# Editing an antibody Fv against a Hyphomicrobiales RNA-binding protein

Target, an RNA-binding protein from Hyphomicrobiales: MAVRQRLDKWLWFARVASSRSLAARLVAEGHVRLNARRVETPAKPVQPGDVLTIALERQVRVLKILAPGTHRGGFPEASLLFEDLTSRSQS

Starting Fv (numbered sequentially per chain; HC and LC mark its heavy and light chains, and unmarked residues are the target's): VH: EVQLVQSGAEVKKPGASVKVSCKASGYTFTDHEIHWVRQAPGQGLEWIGGIEPEEGYPYYRRKFQGRVTMTADTSTSTVYMELSSLRSEDTAVYYCARYVQIGISLTGSTLYWGQGTLVTVSS VL: DVQVTQSPSSLSASVGDRVTITCRSSQSLYSSDRPNALSWYLHKPGKAPQLLIYDGSNRESGVPDRFSGSGSGTDFTLTISSLQPEDFATYYCLQDYGSDWTFGQGTKVEIK

Computed backbone of the complex, before any changes:
Amino acid sequence: MAVRQRLDKWLWFARVASSRSLAARLVAEGHVRLNARRVETPAKPVQPGDVLTIALERQVRVLKILAPGTHRGGFPEASLLFEDLTSRSQS
Amino acid sequence: EVQLVQSGAEVKKPGASVKVSCKASGYTFTDHEIHWVRQAPGQGLEWIGGIEPEEGYPYYRRKFQGRVTMTADTSTSTVYMELSSLRSEDTAVYYCARYVQIGISLTGSTLYWGQGTLVTVSS
Amino acid sequence: DVQVTQSPSSLSASVGDRVTITCRSSQSLYSSDRPNALSWYLHKPGKAPQLLIYDGSNRESGVPDRFSGSGSGTDFTLTISSLQPEDFATYYCLQDYGSDWTFGQGTKVEIK
Repeated sequence: MAVRQRLDKWLWFARVASSRSLAARLVAEGHVRLNARRVETPAKPVQPGDVLTIALERQVRVLKILAPGTHRGGFPEASLLFEDLTSRSQS
Repeated sequence: EVQLVQSGAEVKKPGASVKVSCKASGYTFTDHEIHWVRQAPGQGLEWIGGIEPEEGYPYYRRKFQGRVTMTADTSTSTVYMELSSLRSEDTAVYYCARYVQIGISLTGSTLYWGQGTLVTVSS
Repeated sequence: DVQVTQSPSSLSASVGDRVTITCRSSQSLYSSDRPNALSWYLHKPGKAPQLLIYDGSNRESGVPDRFSGSGSGTDFTLTISSLQPEDFATYYCLQDYGSDWTFGQGTKVEIK
């Protein structure tokens, strides 16, 4: 079942950000696009199939959401929440 | 300047509990997790767990699950680690450490440490 | 889960010596979105541990050039190119890749 989850919480579960507060700031400052549109609302609901473009200081990541987070595990568990599309744009 | 200042040394009897505090200053408290690491005499460093301070979301090493509780008080920028059912092997120096992601969100995970708190468990 | 093993557990060296310490992980610590989830710390009795190297190879600000980290995936090396008196300490690697974080058992570097 597709369960909507707050964008800032998803970013934290996916280990894109080290804290929920930092995830919220990343969104609020306009660094995230959801399905190609800028999102500035950290509570914006996201769901599987959504594509995030995340502009970071040294790179841009493109992540397709596969599942909502349920707990914060290590990087292997976090990587199951998304399909990483970033490097494929180069081949 | 960033500081983590821990509460003072404790002497406890087996079976008791201890609660160590870690007061943070010099940064936005909710931006960074606080983790706890201990070193028993003659032993290496051992990770106990950590806490995400905005959600109050703890992470416990499986070995300590059921005996450790971590909490965060955002009004005082303080994290607490409580270890219960103390045994002599819990005698150690306990460190809190700020977990910093270098860059906005992706790279570098580093610990910046408090001064340590000696907890002695003896009859 | 993810374990790291340091080698050697201790060594004796003189000032000016080149020192090499290894850390081997039970599984790869690399992902395409993050550099290797391995860091190196220096620890002296009575002091807090000090970060030397993060992400396998990046030197922390203020750490002298003689410290370097190398390796990727499962095999990592900390090198001290010319040992100084203040470098006699115990060194630890840390993996923060897994759900449980683990330190290596430590390498004590002693004066010969």

All structures and binding changes here are computed, not measured, and reflect how a structure prediction model judges each mutant's interface.

## The Phe75 patch and the Arg20 helix

How does changing HC isoleucine 104 to valine and LC tyrosine 97 to alanine affect the starting baseline? The isoleucine touches Leu26; the tyrosine lies against Phe75 and Pro76.

Result: The mutant probably underperforms it. No reliable pose emerges, but losing the aromatic ring may matter.

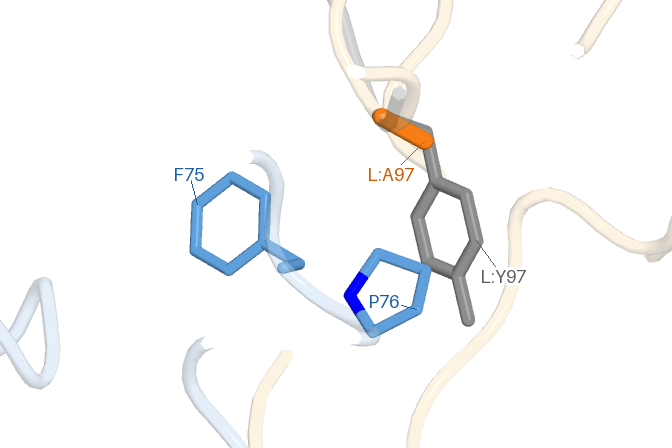
LC tyrosine 97 to alanine, overlaid on the baseline pose near Phe75 and Pro76 (old side chain gray, new orange, target blue). In every panel, a dashed line is a polar contact in that particular model; some don't hold up in repeat predictions, and the text doesn't count them.

Is changing HC glutamate 54 to leucine and LC aspartate 33 to lysine harmful or helpful? The glutamate hydrogen-bonds to Ser21; the aspartate salt-bridges Arg61.

Result: Predicted helpful, and this becomes the baseline. The leucine rests against Arg20 and Ser21, while the lysine reaches Phe75, Ser79, Phe82 and Asp84. Broader contact may outweigh the lost salt bridge.

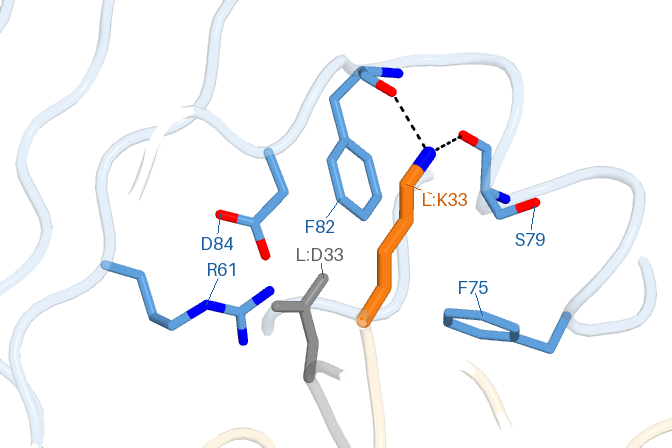
LC aspartate 33 to lysine, with Arg61, Phe75 and Asp84.

Does changing HC leucine 54 to asparagine, HC glutamine 101 to tyrosine, LC serine 31 to arginine and LC serine 99 to glycine help or hurt? Respectively, they contact Arg20 and Ser21, Val16 through Ser18, Phe75, and, faintly, Gly73 and Gly74.

Result: It hurts greatly in the prediction, leaving no dependable pose. Tyrosine may not fit where glutamine bonded to the target's backbone.

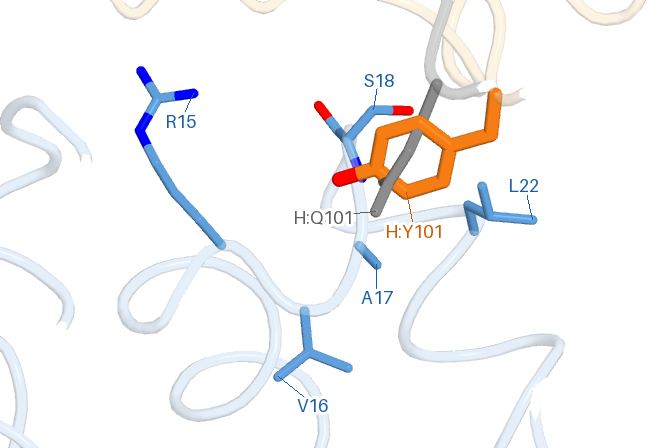
HC glutamine 101 to tyrosine, with Val16, Ala17 and Ser18.

## Around Trp12 and Arg72

How does changing HC tyrosine 59 to arginine and LC serine 99 to glycine affect the binder? The tyrosine hydrogen-bonds to Arg72; the serine grazes Gly73 and Gly74.

Result: It probably underperforms the baseline. The pose is uncertain, though repulsion from Arg72 is plausible.

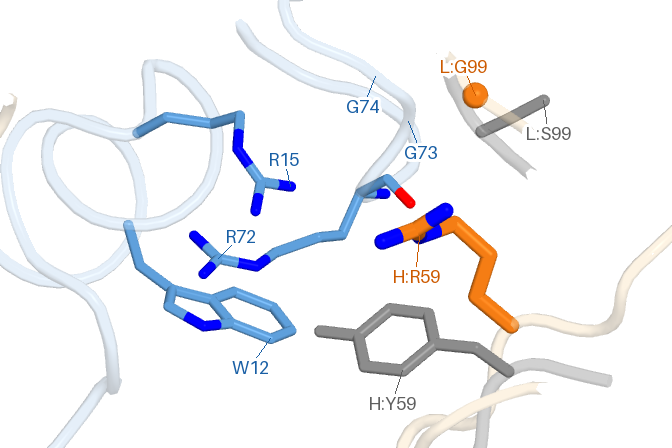
HC tyrosine 59 to arginine and LC serine 99 to glycine, with Arg72 and Gly74.

Is changing HC tyrosine 57 to aspartate, HC isoleucine 104 to leucine, HC leucine 106 to phenylalanine and LC lysine 33 to phenylalanine harmful or helpful? Respectively, they touch Trp12 and Arg72, Leu56 faintly, Val16 and Leu56, and the Phe75 patch.

Result: Roughly neutral as modelled, so the baseline stays. The pose shifts and the aspartate only grazes Trp12. HC Phe106 against Leu22 and Leu26, and LC Phe33 against Val16, may compensate.

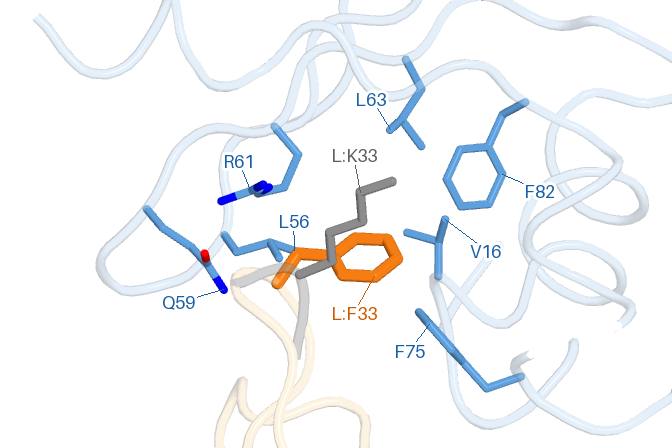
LC lysine 33 to phenylalanine near Val16, Arg61 and Phe75, with the old binder overlaid on the new pose.

Does changing HC glutamate 55 to aspartate and HC isoleucine 104 to leucine help or hurt? The glutamate salt-bridges Arg20; the isoleucine brushes Leu56.

Result: Neither, by prediction, and the edits are dropped. The salt bridge survives and the leucine stays peripheral, probably explaining the tie.

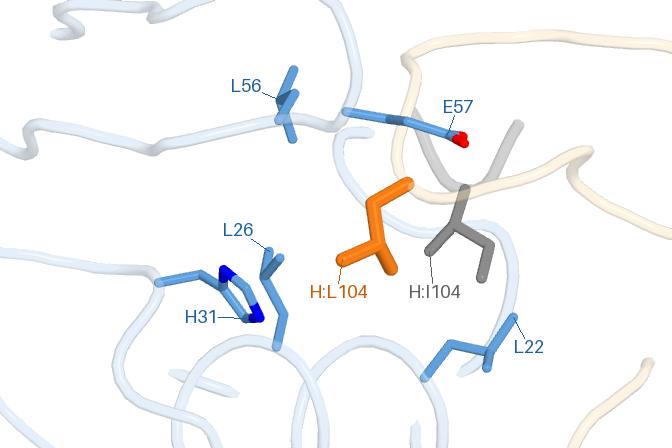
HC isoleucine 104 to leucine, with Leu56 and Glu57.

How does changing HC tyrosine 59 to tryptophan, HC isoleucine 104 to glycine, LC serine 31 to asparagine and LC lysine 33 to tyrosine affect the binder? The HC residues touch Arg72 and, lightly, Leu56; both LC residues meet Phe75.

Result: It probably outperforms the baseline, and replaces it. HC Trp59 spans Trp12 and Arg72, LC Tyr33 lies against Arg61 and Phe75, and the other two make little contact. The larger indole ring may contribute, though no edit is isolated.

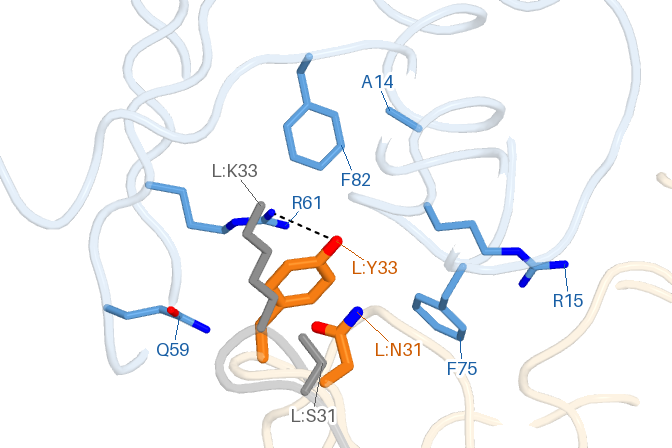
LC lysine 33 to tyrosine and serine 31 to asparagine near Arg61 and Phe75, with the old binder overlaid on the new pose.

Is changing HC aspartate 31 to tryptophan and HC tryptophan 59 to glutamine harmful or helpful? The aspartate salt-bridges Arg25; HC Trp59 covers Trp12 and Arg72.

Result: Predicted harmful. HC Trp31 touches Arg25 without pairing charges, and HC Gln59 scarcely reaches Arg72. Either loss could be responsible.

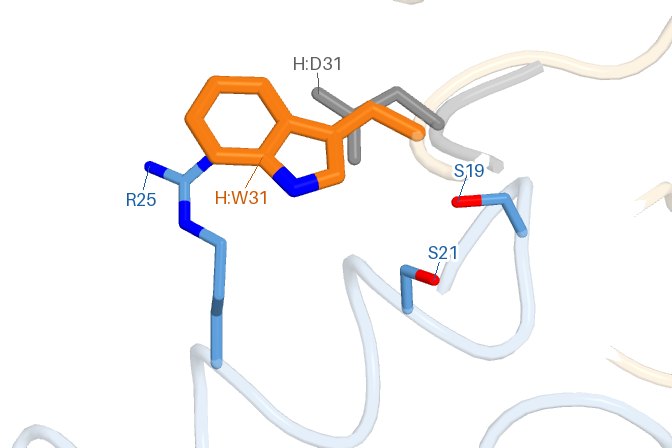
HC aspartate 31 to tryptophan, with Ser19, Ser21 and Arg25.

## Ser21, Arg61 and the Phe75 patch

Does changing HC threonine 30 to serine and LC tyrosine 97 to arginine help or hurt? The threonine's backbone bonds to Ser21; the tyrosine meets Phe75 and Pro76.

Result: It is expected to hurt badly, with no trustworthy pose. Arginine may suit that nonpolar patch poorly.

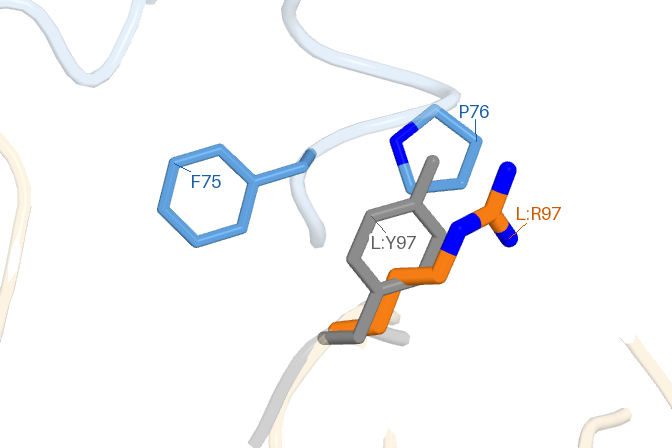
LC tyrosine 97 to arginine, overlaid on the baseline pose near Phe75 and Pro76.

How does changing HC glutamate 52 to glutamine, HC glycine 104 to tyrosine, LC asparagine 31 to valine and LC tyrosine 33 to histidine affect the binder? The glutamate contacts Trp12 and Arg20, the glycine grazes Glu57, the asparagine grazes Phe75, and LC Tyr33 meets Arg61 and Phe75.

Result: It probably underperforms the baseline. The glutamine keeps its neighbors, HC Tyr104 gains Leu26 and Glu29, and the valine meets Phe75. The histidine loses Arg61 and Phe75, perhaps outweighing those gains.

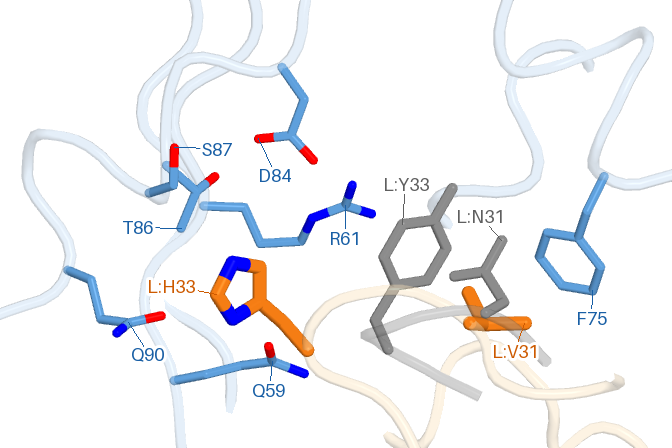
LC tyrosine 33 to histidine and asparagine 31 to valine, with Gln59, Arg61 and Phe75.

Is changing LC tyrosine 97 to isoleucine and LC serine 99 to glutamine harmful or helpful? The tyrosine covers Phe75 and Pro76; the serine hydrogen-bonds to Gly74 and Glu77.

Result: Very harmful in the model, which finds no convincing pose. This surface may need a flat ring with a small neighbor.

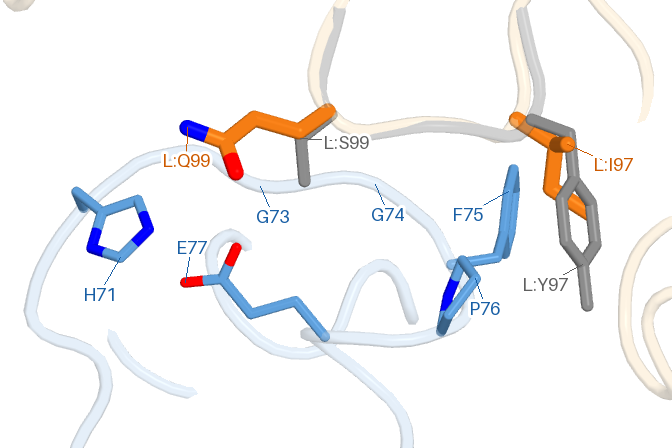
LC tyrosine 97 to isoleucine and serine 99 to glutamine, overlaid on the baseline pose near Phe75 and Glu77.

Does changing HC threonine 30 to leucine and HC glycine 108 to glutamate help or hurt? The threonine bonds to Ser21; the glycine skims Ser18.

Result: It hurts predicted binding sharply. The leucine loses the Ser21 bond, the glutamate finds no stable partner, and HC Leu106 loses its backbone bond with Ser18. Replacing glycine may distort the loop.

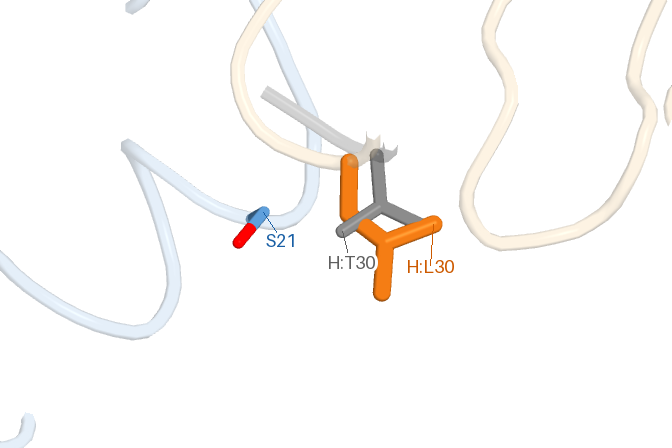
HC threonine 30 to leucine, with Ser21.

How does changing HC serine 105 to lysine and LC tyrosine 33 to glutamate affect the binder? The serine has no lasting target contact; the tyrosine touches Arg61 and Phe75.

Result: It probably outperforms the baseline by far, and is carried forward. The glutamate salt-bridges Arg61 and hydrogen-bonds to Gln59, while HC Tyr99 and HC Gly108 engage Ser18. Charge pairing is a likely contributor, though the lysine, also without steady contact, could act indirectly.

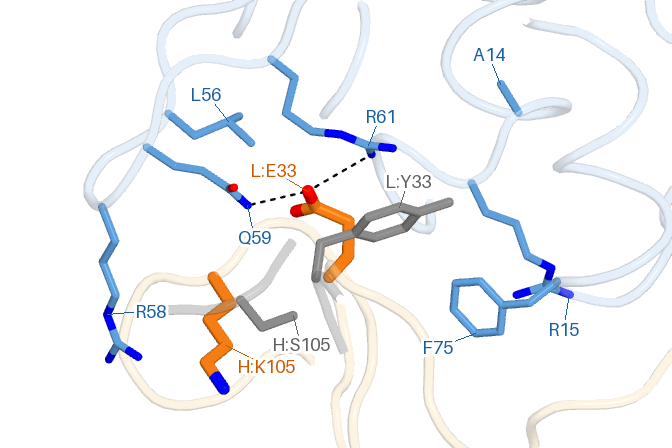
LC tyrosine 33 to glutamate and HC serine 105 to lysine, with Gln59 and Arg61.

## Trp12 and the surrounding basic residues

Is changing HC threonine 30 to serine, HC glutamate 33 to glutamine, LC asparagine 31 to isoleucine and LC arginine 34 to tyrosine harmful or helpful? The threonine bonds to Ser21 and the glutamate to Trp12 and Arg72; both LC residues touch Phe75.

Result: Predicted very harmful. The isoleucine keeps Phe75 and the tyrosine finds Arg61, but the serine releases Ser21 and the glutamine turns to Ser18. Losing the Arg72 salt bridge may be costly.

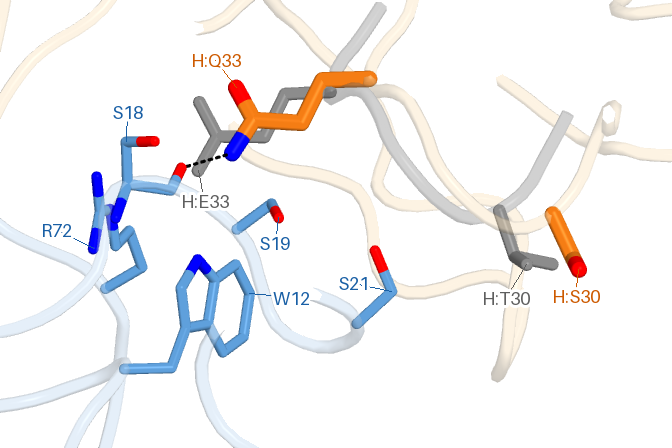
HC glutamate 33 to glutamine and threonine 30 to serine, with Ser18, Ser21 and Arg72.

Does changing HC threonine 30 to leucine and HC glutamate 33 to tyrosine help or hurt? The same bonds to Ser21, Trp12 and Arg72 are involved.

Result: It hurts severely by prediction, leaving the pose unresolved. The leucine lacks a hydroxyl and the tyrosine a charge, which may explain it.

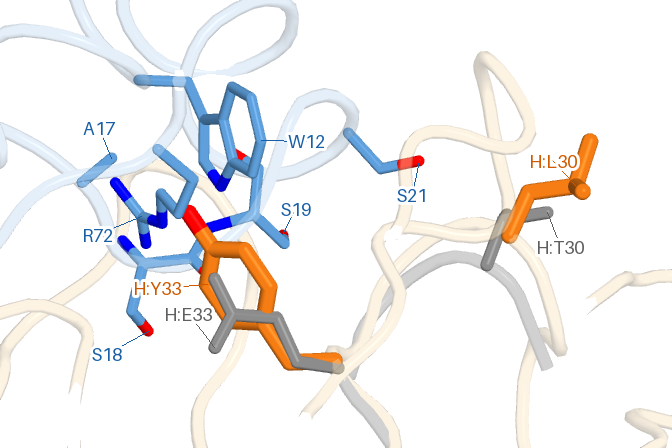
HC glutamate 33 to tyrosine and threonine 30 to leucine, overlaid on the baseline pose near Trp12, Ser21 and Arg72.

How does changing HC glutamate 55 to aspartate, HC tyrosine 57 to glutamate, HC threonine 107 to serine and LC serine 32 to proline affect the binder? HC Glu55 pairs with Lys9 and Arg20, the tyrosine contacts Trp12, Phe13 and Thr70, and the others touch little.

Result: It probably falls far below the baseline. Both acids form salt bridges, but the Phe13 and Thr70 contacts vanish, as do some with Ser18. Extra charge pairing apparently cannot compensate.

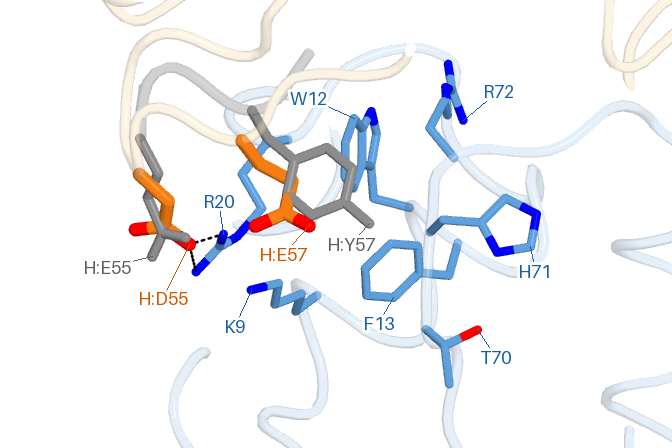
HC tyrosine 57 to glutamate and glutamate 55 to aspartate, with Lys9, Trp12 and Arg20.

Is changing HC tryptophan 59 to tyrosine and LC glutamate 33 to asparagine harmful or helpful? The tryptophan spans Trp12 and Arg72; the glutamate holds Gln59 and Arg61.

Result: Harmful, as computed. The tyrosine hydrogen-bonds to Arg72 and the asparagine to Ala14 and Arg61, seemingly too little to replace the Trp12 contact and the salt bridge.

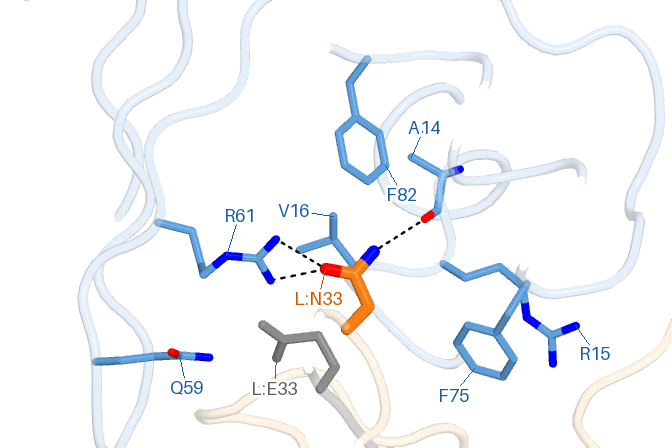
LC glutamate 33 to asparagine, with Ala14, Gln59 and Arg61.

Does changing HC glutamate 33 to serine, HC glycine 103 to tyrosine, LC asparagine 31 to isoleucine and LC tyrosine 97 to phenylalanine help or hurt? The glutamate bonds to Trp12 and Arg72, the glycine brushes Glu57, and both LC residues meet Phe75.

Result: It is predicted to hurt greatly. Both LC positions keep their contacts and HC Tyr103 gains Arg25 and Glu29, so suspicion falls on the serine, which loses Trp12 and Arg72.

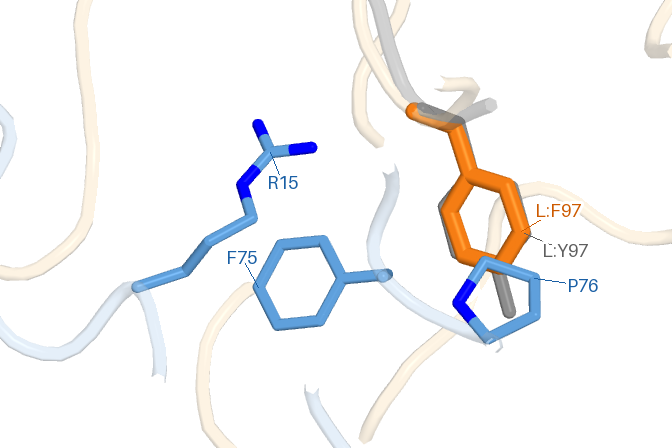
LC tyrosine 97 to phenylalanine, with Phe75 and Pro76.

## The whole interface

The best design carries HC Leu54, HC Trp59, HC Gly104, HC Lys105, LC Asn31 and LC Glu33. It has a confidently modelled interface and is predicted to bind far better than the start: VH: EVQLVQSGAEVKKPGASVKVSCKASGYTFTDHEIHWVRQAPGQGLEWIGGIEPLEGYPWYRRKFQGRVTMTADTSTSTVYMELSSLRSEDTAVYYCARYVQIGGKLTGSTLYWGQGTLVTVSS VL: DVQVTQSPSSLSASVGDRVTITCRSSQSLYNSERPNALSWYLHKPGKAPQLLIYDGSNRESGVPDRFSGSGSGTDFTLTISSLQPEDFATYYCLQDYGSDWTFGQGTKVEIK

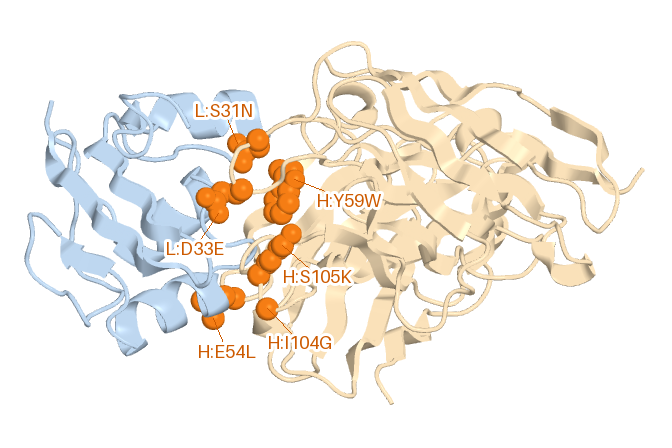
The final complex, with the target pale blue, the binder pale orange and changed side chains as orange spheres.

Every mutant combines edits, so single-position preferences are inferences. The predictions favor acids facing the target's basic residues: HC Asp31 at Arg25, HC Glu33 at Arg72, HC Glu55 at Lys9 and Arg20, and LC Glu33 at Arg61. They favor aromatic rings on its nonpolar patches: HC Tyr57 and HC Trp59 at Trp12, and LC Tyr97 at Phe75 and Pro76. HC Leu54 and HC Leu106 add nonpolar contact, while HC Gln101 and the small HC Thr30, HC Gly108 and LC Ser99 supply hydrogen bonds.

The predictions argue against removing the charge of HC Glu33, trading those rings for nonaromatic side chains, or replacing the small hydrogen-bonding residues, even when new contacts appear elsewhere.